Shaping a minibinder against a YaaR family protein

A tyrosine stands out from one helix of the target, a YaaR family protein from Thermicanus, with aliphatic and charged side chains around it. Facing this surface is a three-helix minibinder of 63 residues.

Target sequence: MIEIVKHREAILQMKISRGSQKKEITSSFSLRTVRSSNGPAFDDLLEEKEEEQGARRLKSLLAEIEDQGGKLTLTRTLEDLNRYKKLVREFLDEALSQALRVEERVGSTYRGRMKVYRLVEEIDIHLARLTEEILRNQSEGLVLLEEIGEIKGLLINYFV

Starting binder: DPELRELLEQLIKTVRYLTGRPLEEVRREFERAIEELIREGLSEDEAIEAVMAEAERRIRDRR

Modelled complex:
């Protein structure tokens, strides 16, 4: 991801694809053909399996986040904070991957993509507040619990 | 055009979060890639969309 520049060939390939996109499609025939060709039913099944595995992974990560959140509330250490942040990042990495696949399938929209990216920003803000509370060491467990609850609510709202 | 730039800024922040790299380093990578495509003949909006699409593809594929 940090190597967008190294993927210059992929960017140039997208420039070629953009040119093809400007060619007028003469009919909707390709949509129906893709759905009924020798590949579509098999591809649909594989995609369903991947979505089920992704949902199970997100559920597992959420459980780990909840457990680590509980530990963090008790220990209030930077070590447990970093473990919590790592789990949240792993969750969001998987969730963003899934969300962007959905956007690609249904036709990407600015509003849909913006919603996903704003969710990430909001979670990052709560993580920063959590970090500040632990560094201040003011010993108010309710504040930590409150921030952890906000983060959990945001993660769950993505899947409701 | 303004919506596209807002979306670009949010994507840059998301990439910064996922990679843990400094925001200005991530921003510079995006800007440099956009400038290069403009030099190759794309409009500013076309270049922004192309770079964003590549970044989003990598997030989607988790690389």
């Amino acid at each position: 991801m940090i190597e967008i520049v190294k993927h210059r060939e992929a960017i140039l390939q997208m420039k070629i694809s953009r040119g093809s996109q400007k060619k007028e499609i003469t009919s909707s025939f390709s949509l129906r053909t893709v759905r009924s060709s020798n590949g579509p039913a098999f591809d649909d099944l594989l995609e369903e399996k991947e979505e089920e595995q992704g949902a199970r992974r997100l559920k597992s990560l959420l459980a780990e986040i909840e457990d680590q959140g509980g530990k963090l509330t008790l220990t209030r250490t930077l070590e447990d904070l970093n473990r919590y942040k790592k789990l949240v990042r792993e969750f969001l990495d998987e969730a963003l991957s899934q969300a962007l696949r959905v956007e690609e399938r249904v036709g990407s929209t600015y509003r849909g993509r913006m919603k996903v990216y704003r969710l990430v920003e909001e979670i990052d803000i709560h993580l920063a507040r959590l970090t500040e509370e632990i560094l201040r060491n003011q010993s108010e467990g309710l504040v930590l619990l409150e921030e952890i609850g906000e983060i959990k609510g945001l993660l769950i709202n993505y899947f409701v | 055009d303004p919506e596209l730039r807002e979306l670009l800024e949010q994507l840059i922040k998301t990439v910064r979060y996922l990679t843990g790299r400094p925001l200005e380093e991530v921003r510079r990578e995006f800007e440099r890639a956009i400038e290069e495509l403009i030099r190759e003949g794309l409009s500013e909006d076309e270049a922004i969309e192309a770079v964003m699409a590549e970044a989003e593809r990598r997030i989607r594929d988790r690389r």

Every structure and effect described here comes from computation, not from experiment. That tyrosine, the target's Tyr117, lies against the binder's first helix, while the second and third helices meet the target's N-terminal segment and the third also reaches its Leu100. Mutations are always in the binder, and each mutant is made from and compared with the incumbent, the best design so far.

Mutant 1. Is A53M+E54L a predicted gain, loss or neutral change for binding? Result: a large loss. In the binder's third helix, Ala53 has no lasting contact and Glu54 rests against the target's Met14. Met53 only grazes Met14, while Leu54 meets both it and the target's Ala10. Farther along, the binder's Arg62 loses its salt bridge to the target's Glu94 and its contact with Ser97. The added bulk may displace the helix, though neither mutation can be blamed alone.

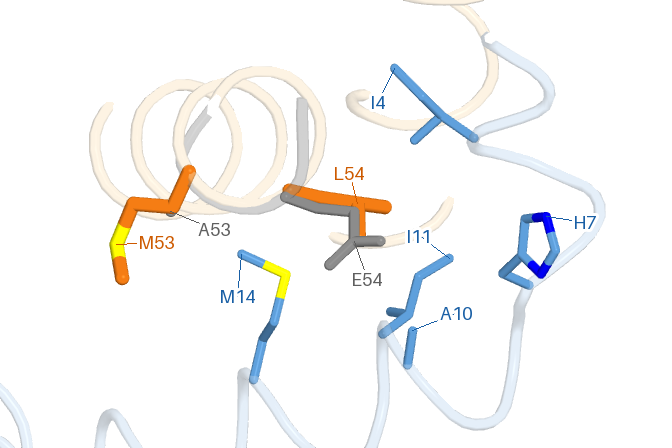
E54L and A53M near the target's Ala10 and Met14, with old side chains gray, new ones orange and target residues blue. These views use one predicted model apiece and draw its polar contacts as dashes; only those that persist from model to model count as bonds in the text.

Mutant 2. We need a binder at least as good as the incumbent. Does R58Q clear that bar? Result: yes, it is predicted to match it, though the incumbent stays. Arg58, in the third helix, lies against the target's His7. Glutamine keeps that contact, adds the target's Ile2 and hydrogen-bonds to the backbone of its Glu3. Elsewhere, the binder's Glu46 loses a salt bridge to the target's Arg18, so gains and losses may cancel.

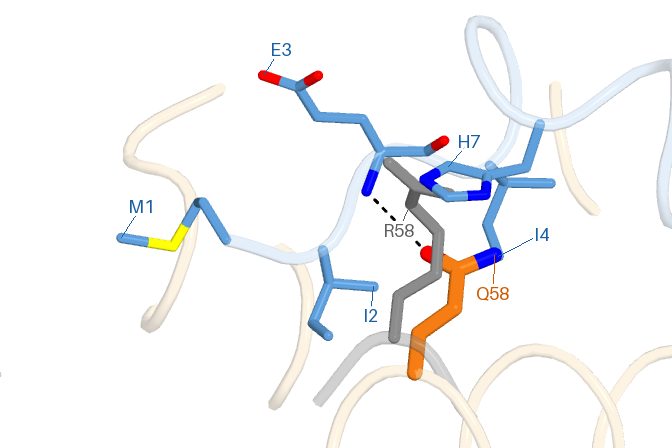
R58Q beside the target's Ile2, Glu3 and His7.

Mutant 3. How does L42I+A53G affect the bound state? Result: its predicted stability is about the same. Leu42, in the loop before the third helix, leans on the target's Lys15, whereas isoleucine only brushes the target's Met14 and Arg18. Position 53 makes no persistent contact as alanine or glycine. Neither original side chain appears essential.

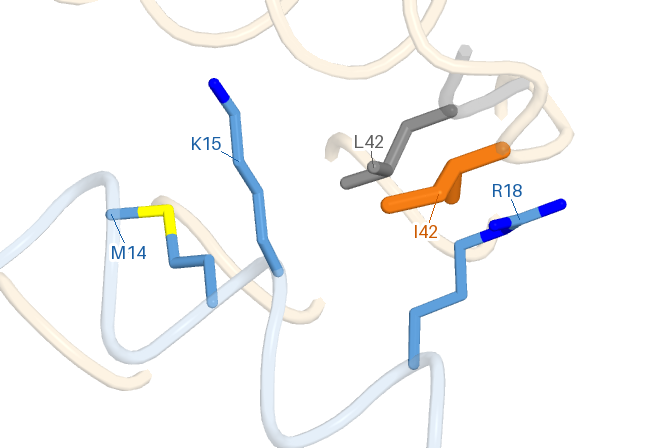
L42I with the target's Met14, Lys15 and Arg18.

Mutant 4. Would you label E54T a gain, a loss or neutral? Result: neutral for predicted binding. The shorter threonine gives up Glu54's contact with the target's Met14 and just reaches its Ile4, which the binder's Val15 now also meets. Position 54 apparently needs neither its charge nor its reach to Met14.

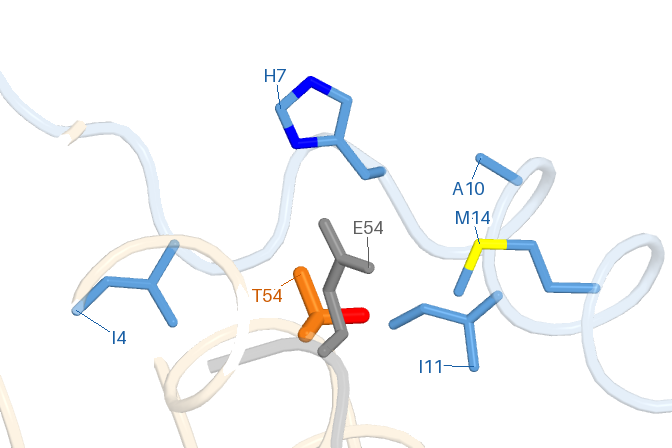
E54T near the target's Ile4 and Met14.

Mutant 5. Does Y17R bind at least as well as the incumbent? Result: no, it is predicted to fall far short. Tyr17, on the first helix, nestles among the target's Arg89, Leu92, Val120, Asp124 and Leu127. With arginine, the complex cannot be modelled reliably, so there are no new contacts to read. A positive charge probably sits badly among these aliphatic groups and beside Arg89, even with Asp124 nearby.

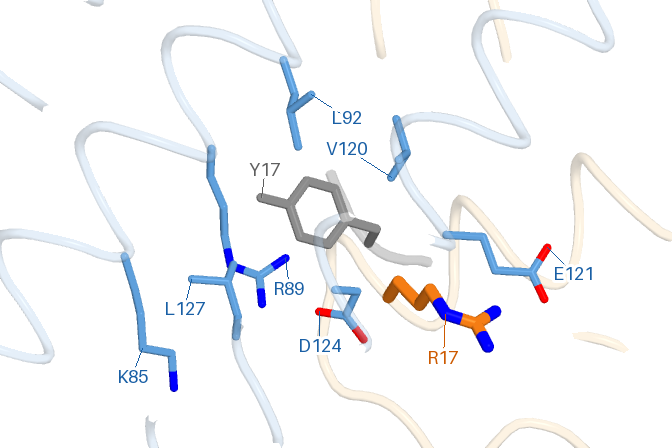
Y17R among the target's Arg89, Leu92, Val120, Asp124 and Leu127.

Mutant 6. What does R63M do to the bound state? Result: it is predicted to destabilise it. The binder's last residue, Arg63, makes only glancing contact with the target's Met1, and methionine finds no regular partner. So small a difference in contacts does not explain the decline.

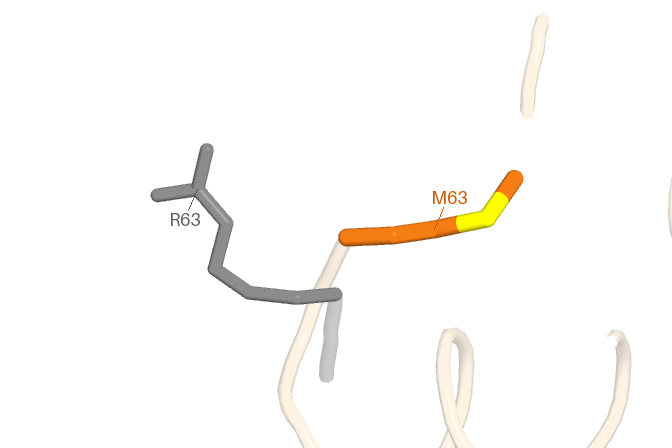
R63M, with no target residue close enough to be drawn.

Mutant 7. Gain, loss or neutral: which describes R60H? Result: a large predicted loss. Near the end of the third helix, Arg60 stretches along the target's Leu100 and Arg101 to a salt bridge with Glu104, while also making a backbone hydrogen bond with Ser97. The histidine mutant has no dependable placement. A short, mostly uncharged ring probably replaces neither arginine's long flexible stem nor its charged tip.

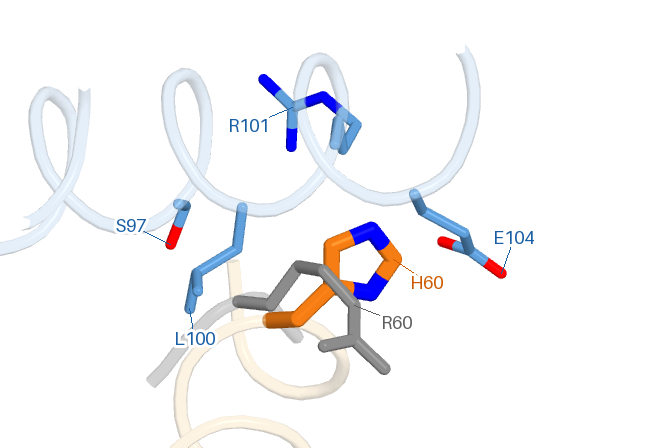
R60H with the target's Ser97, Leu100, Arg101 and Glu104.

Mutant 8. Can L7F+E54Y meet the standard of the incumbent? Result: no, its predicted binding is far poorer. Leu7, in the first helix, fits against the target's Tyr110, Arg113, Met114 and Tyr117, but phenylalanine retains only Tyr110 and Met114. Tyr54 keeps the target's Met14 and adds its Ile4 and Gln13. Meanwhile, the binder's Leu18 leaves the target's Leu96, and the binder's Glu29 approaches the like-charged Glu3 of the target. Either ring might disturb the fit, although both mutants with a bulky residue at 54 have now fared badly.

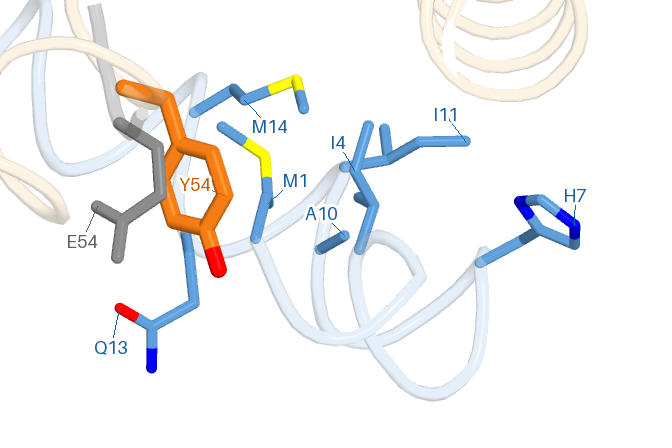
E54Y beside the target's Ile4, Gln13 and Met14.

Mutant 9. How would you characterise the impact of Q10F+D61E on the bound state? Result: it is strongly destabilised in the prediction. Gln10, in the first helix, touches the target's Met114 and Arg118 and hydrogen-bonds to Glu121, while Asp61, in the third, has no consistent partner. No trustworthy arrangement emerges for the mutant. Replacing an interface amide with a bulky nonpolar ring is the likelier cause, but the mutations are not separated.

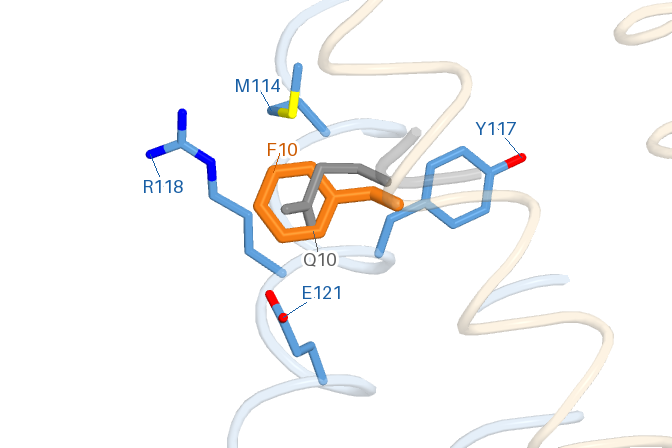
Q10F with the target's Met114, Tyr117, Arg118 and Glu121.

Mutant 10. Does Y17F count as a gain, a loss or neutral? Result: a predicted gain, and it becomes the incumbent. Phenylalanine keeps tyrosine's contacts with the target's Arg89, Leu92, Val120, Asp124 and Leu127, and a backbone hydrogen bond with Arg89 appears. The binder's Arg60 gains another with the target's Arg101, although its Glu46 loses the salt bridge to the target's Arg18. The ring seems to do the work here, and dropping the hydroxyl may spare the cost of burying a polar group.

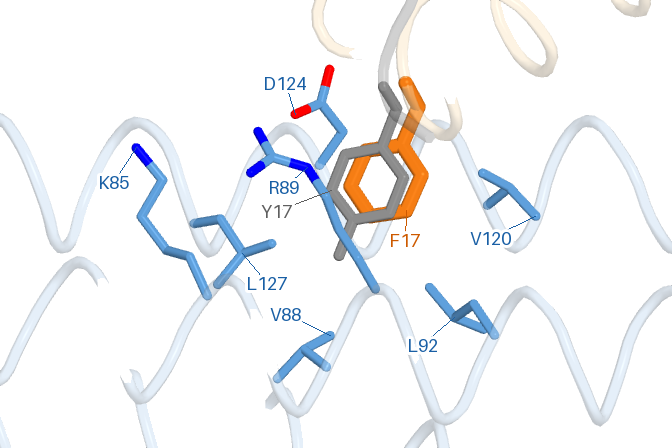
Y17F among the target's Arg89, Leu92, Val120, Asp124 and Leu127.

Mutant 11. The bar now includes Phe17. Does L7V clear it? Result: yes, it roughly matches the predicted binding, without replacing the incumbent. Valine still reaches the target's Tyr110, Met114 and Tyr117 but not Arg113. The binder shifts its seating, and its Glu56 now lies against Arg113. That adjustment may be why a smaller aliphatic residue suffices.

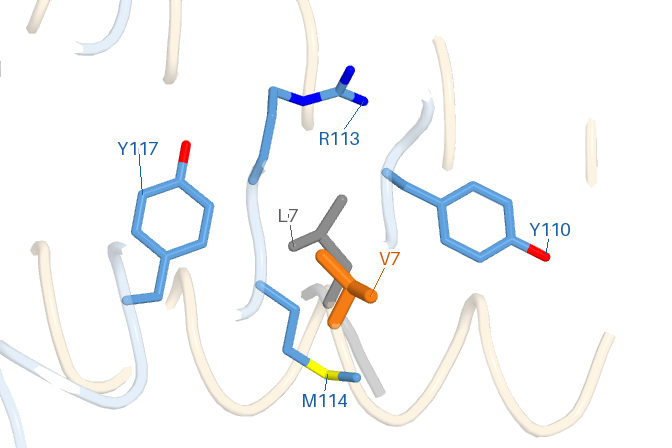
L7V with the target's Tyr110, Arg113, Met114 and Tyr117.

Mutant 12. What happens to the bound state with T14F? Result: it is predicted to be greatly destabilised. Thr14 sits on the first helix, against the target's Tyr117 and Val120. With phenylalanine, no convincing complex is obtained. The space that accommodates threonine is probably too tight for a ring, however hydrophobic the surroundings.

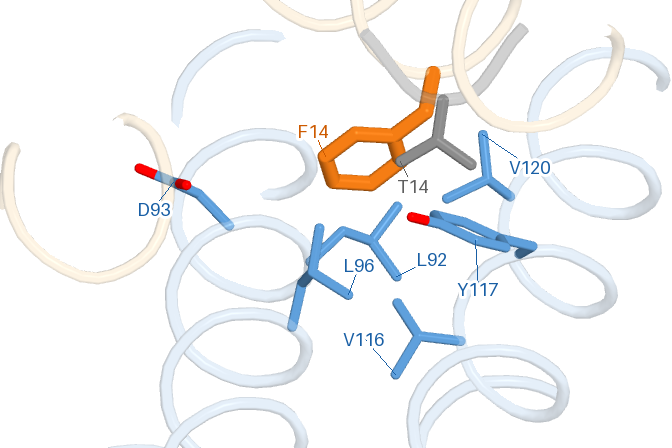
T14F near the target's Leu96, Tyr117 and Val120.

Mutant 13. Is E6Q+A55P a gain, a loss or neutral for binding? Result: a predicted loss. Glu6, early in the first helix, touches the target's Met114 and forms a salt bridge with Arg118, and glutamine does neither. Position 55 has no stable target contact before or after, but proline lacks the backbone NH that a helix uses for hydrogen bonding. The lost bridge, a distorted third helix or both could be responsible.

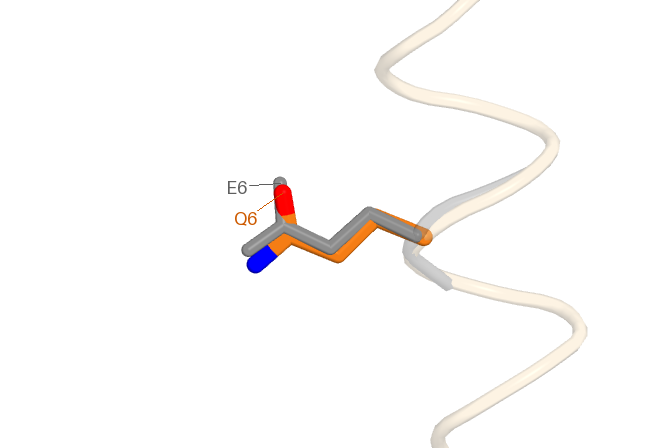
E6Q, with the old binder laid onto the new pose and no target residue near enough to be drawn.

Mutant 14. Is F17I at least as good as the incumbent? Result: yes, it is predicted to be about level, and Phe17 stays. Isoleucine holds the target's Val120 and Asp124 and adds Glu121, but lets go of Arg89, Leu92 and Leu127. The binder's Glu6 picks up a hydrogen bond to the target's Tyr110, perhaps in compensation. Set beside the arginine mutant, this suggests that position 17 needs hydrophobic character more than aromaticity.

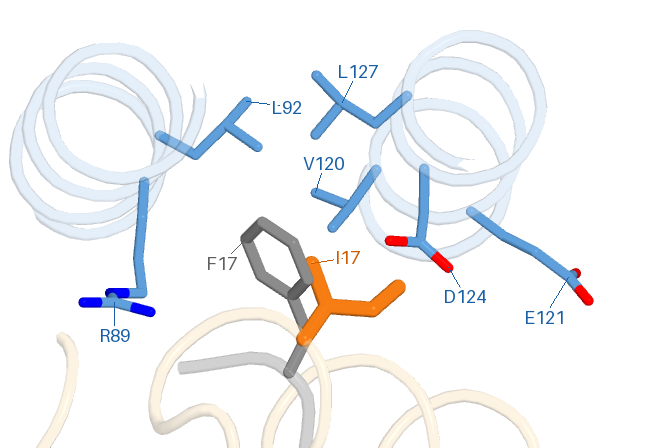
F17I with the target's Leu92, Val120, Glu121, Asp124 and Leu127.

Mutant 15. How does the bound state respond to E6L+K13E? Result: its modelled stability is essentially unaltered. Leu6 abandons the target's Met114 and Arg118. Two turns along the first helix, Lys13's salt bridge with the target's Glu121 gives way to a glutamate near the like-charged Asp124, and the binder shifts position. These contacts would suggest a loss, so they do not explain the tie. Both bridges seem dispensable, which casts more suspicion on the proline in mutant 13.

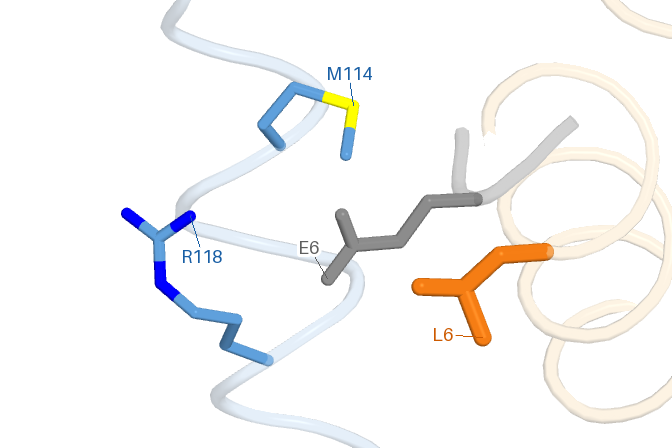
E6L near the target's Met114 and Arg118.

Mutant 16. Which label fits L18V: gain, loss or neutral? Result: a large loss in predicted binding. Leu18, late in the first helix, presses against the target's Asp93 and Leu96, whereas valine only skims those residues and Arg89. The shorter side chain probably leaves a gap, and its branching close to the backbone also suits a helix less well. The swap tolerated at position 7 is costly here.

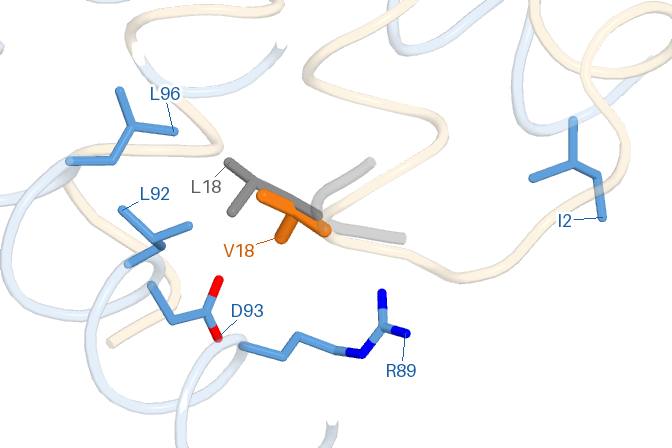
L18V with the target's Arg89, Asp93 and Leu96.

Mutant 17. Does K13R+R60M reach the bar set by the incumbent? Result: no, it is predicted to fall short. Arg13 makes only faint contact with the target's Glu121, where lysine forms a salt bridge. Met60 preserves the backbone hydrogen bonds with the target's Ser97 and Arg101 and still lies along Leu100 and Arg101, but it loses Glu104. Since mutant 15 tolerates losing Lys13, the missing bridge to Glu104 is the likelier cause, although it is not isolated.

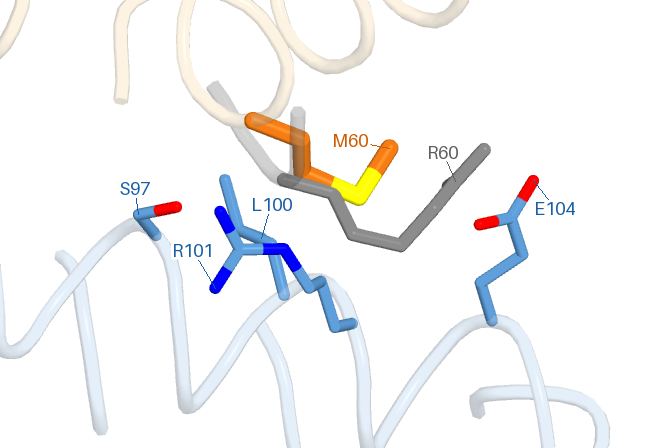
R60M with the target's Ser97, Leu100, Arg101 and Glu104.

Mutant 18. What is the impact of E56Q+R58Q on the bound state? Result: it is predicted to be stabilised, and both mutations join Phe17 in the incumbent. In the third helix, Gln56 keeps the target's Leu100 but gives up glutamate's salt bridge with Arg113 and hydrogen bond with Tyr117. Gln58 trades the target's Ile4 for Ile2 and hydrogen-bonds to its Glu3 backbone. The binder's Glu49 gains a salt bridge to the target's Arg18, while its Glu6 loses the one to Arg118. Neutral amides may be cheaper to bury here than charges. R58Q alone is neutral in the starting design and E56Q is untested alone, so the credit belongs to the pair.

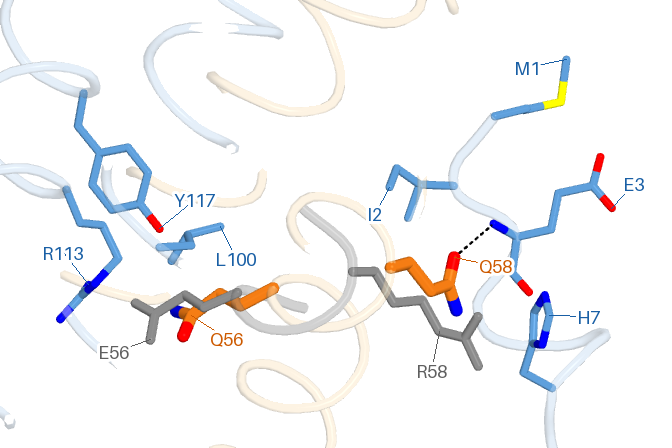
R58Q and E56Q with the target's Ile2, Glu3, Leu100, Arg113 and Tyr117.

Mutant 19. Should Q10L be labelled a gain, a loss or neutral? Result: a predicted loss, so the incumbent stands. Gln10 now rests on the target's Tyr117, whereas leucine lies against Met114 and Arg118. The binder's Glu6 recovers its bridge to Arg118, but its Leu18 loses the target's Leu92 and its Gln56 loses Leu100. Together with mutant 9, this suggests that a polar amide suits this partly charged patch better than a hydrophobic side chain.

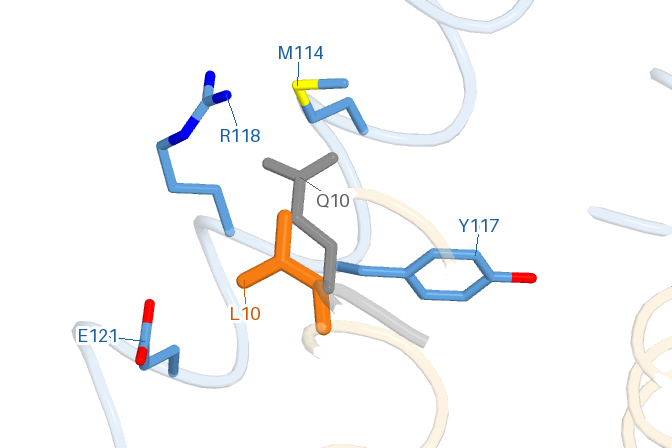
Q10L with the target's Met114, Tyr117, Arg118 and Glu121.

The best design overall is mutant 18, which carries Y17F+E56Q+R58Q. It has a confidently modelled interface and is predicted to bind better than the starting design.

Final binder: DPELRELLEQLIKTVRFLTGRPLEEVRREFERAIEELIREGLSEDEAIEAVMAEAQRQIRDRR

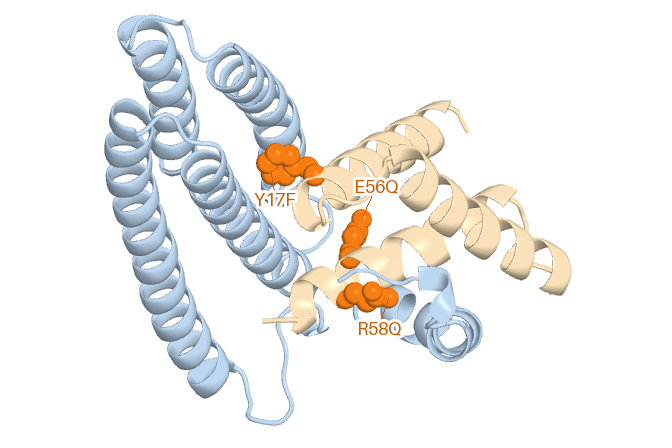
The whole final complex, with the target pale blue, the binder pale orange and the side chains that differ from the start as orange spheres.

What does this target want from a binder? The predictions favor a closely fitted first helix. Position 17 needs a hydrophobic side chain, phenylalanine or isoleucine, facing the target's Val120 and its neighbours. Position 18 prefers the reach of leucine toward the target's Leu92 and Asp93. Compact Thr14 and polar Gln10 lie against the target's Tyr117, and position 7 accepts leucine or valine beside its Met114.

On the third helix, the predictions favor Arg60, which spans the target's Leu100 and Arg101 to pair with Glu104, along with glutamines at 56 and 58 together and a terminal Arg63, which in the final model bridges to the target's Asp93 and Glu94. They argue against arginine at 17, a ring at 14, valine at 18, histidine at 60 and hydrophobic residues at 10. Less certainly, since these appear only in paired mutations, they discourage bulk at 54 and proline at 55. Salt bridges from positions 6, 13 and 56 appear optional, and a snug fit seems to matter more than added hydrophobic bulk.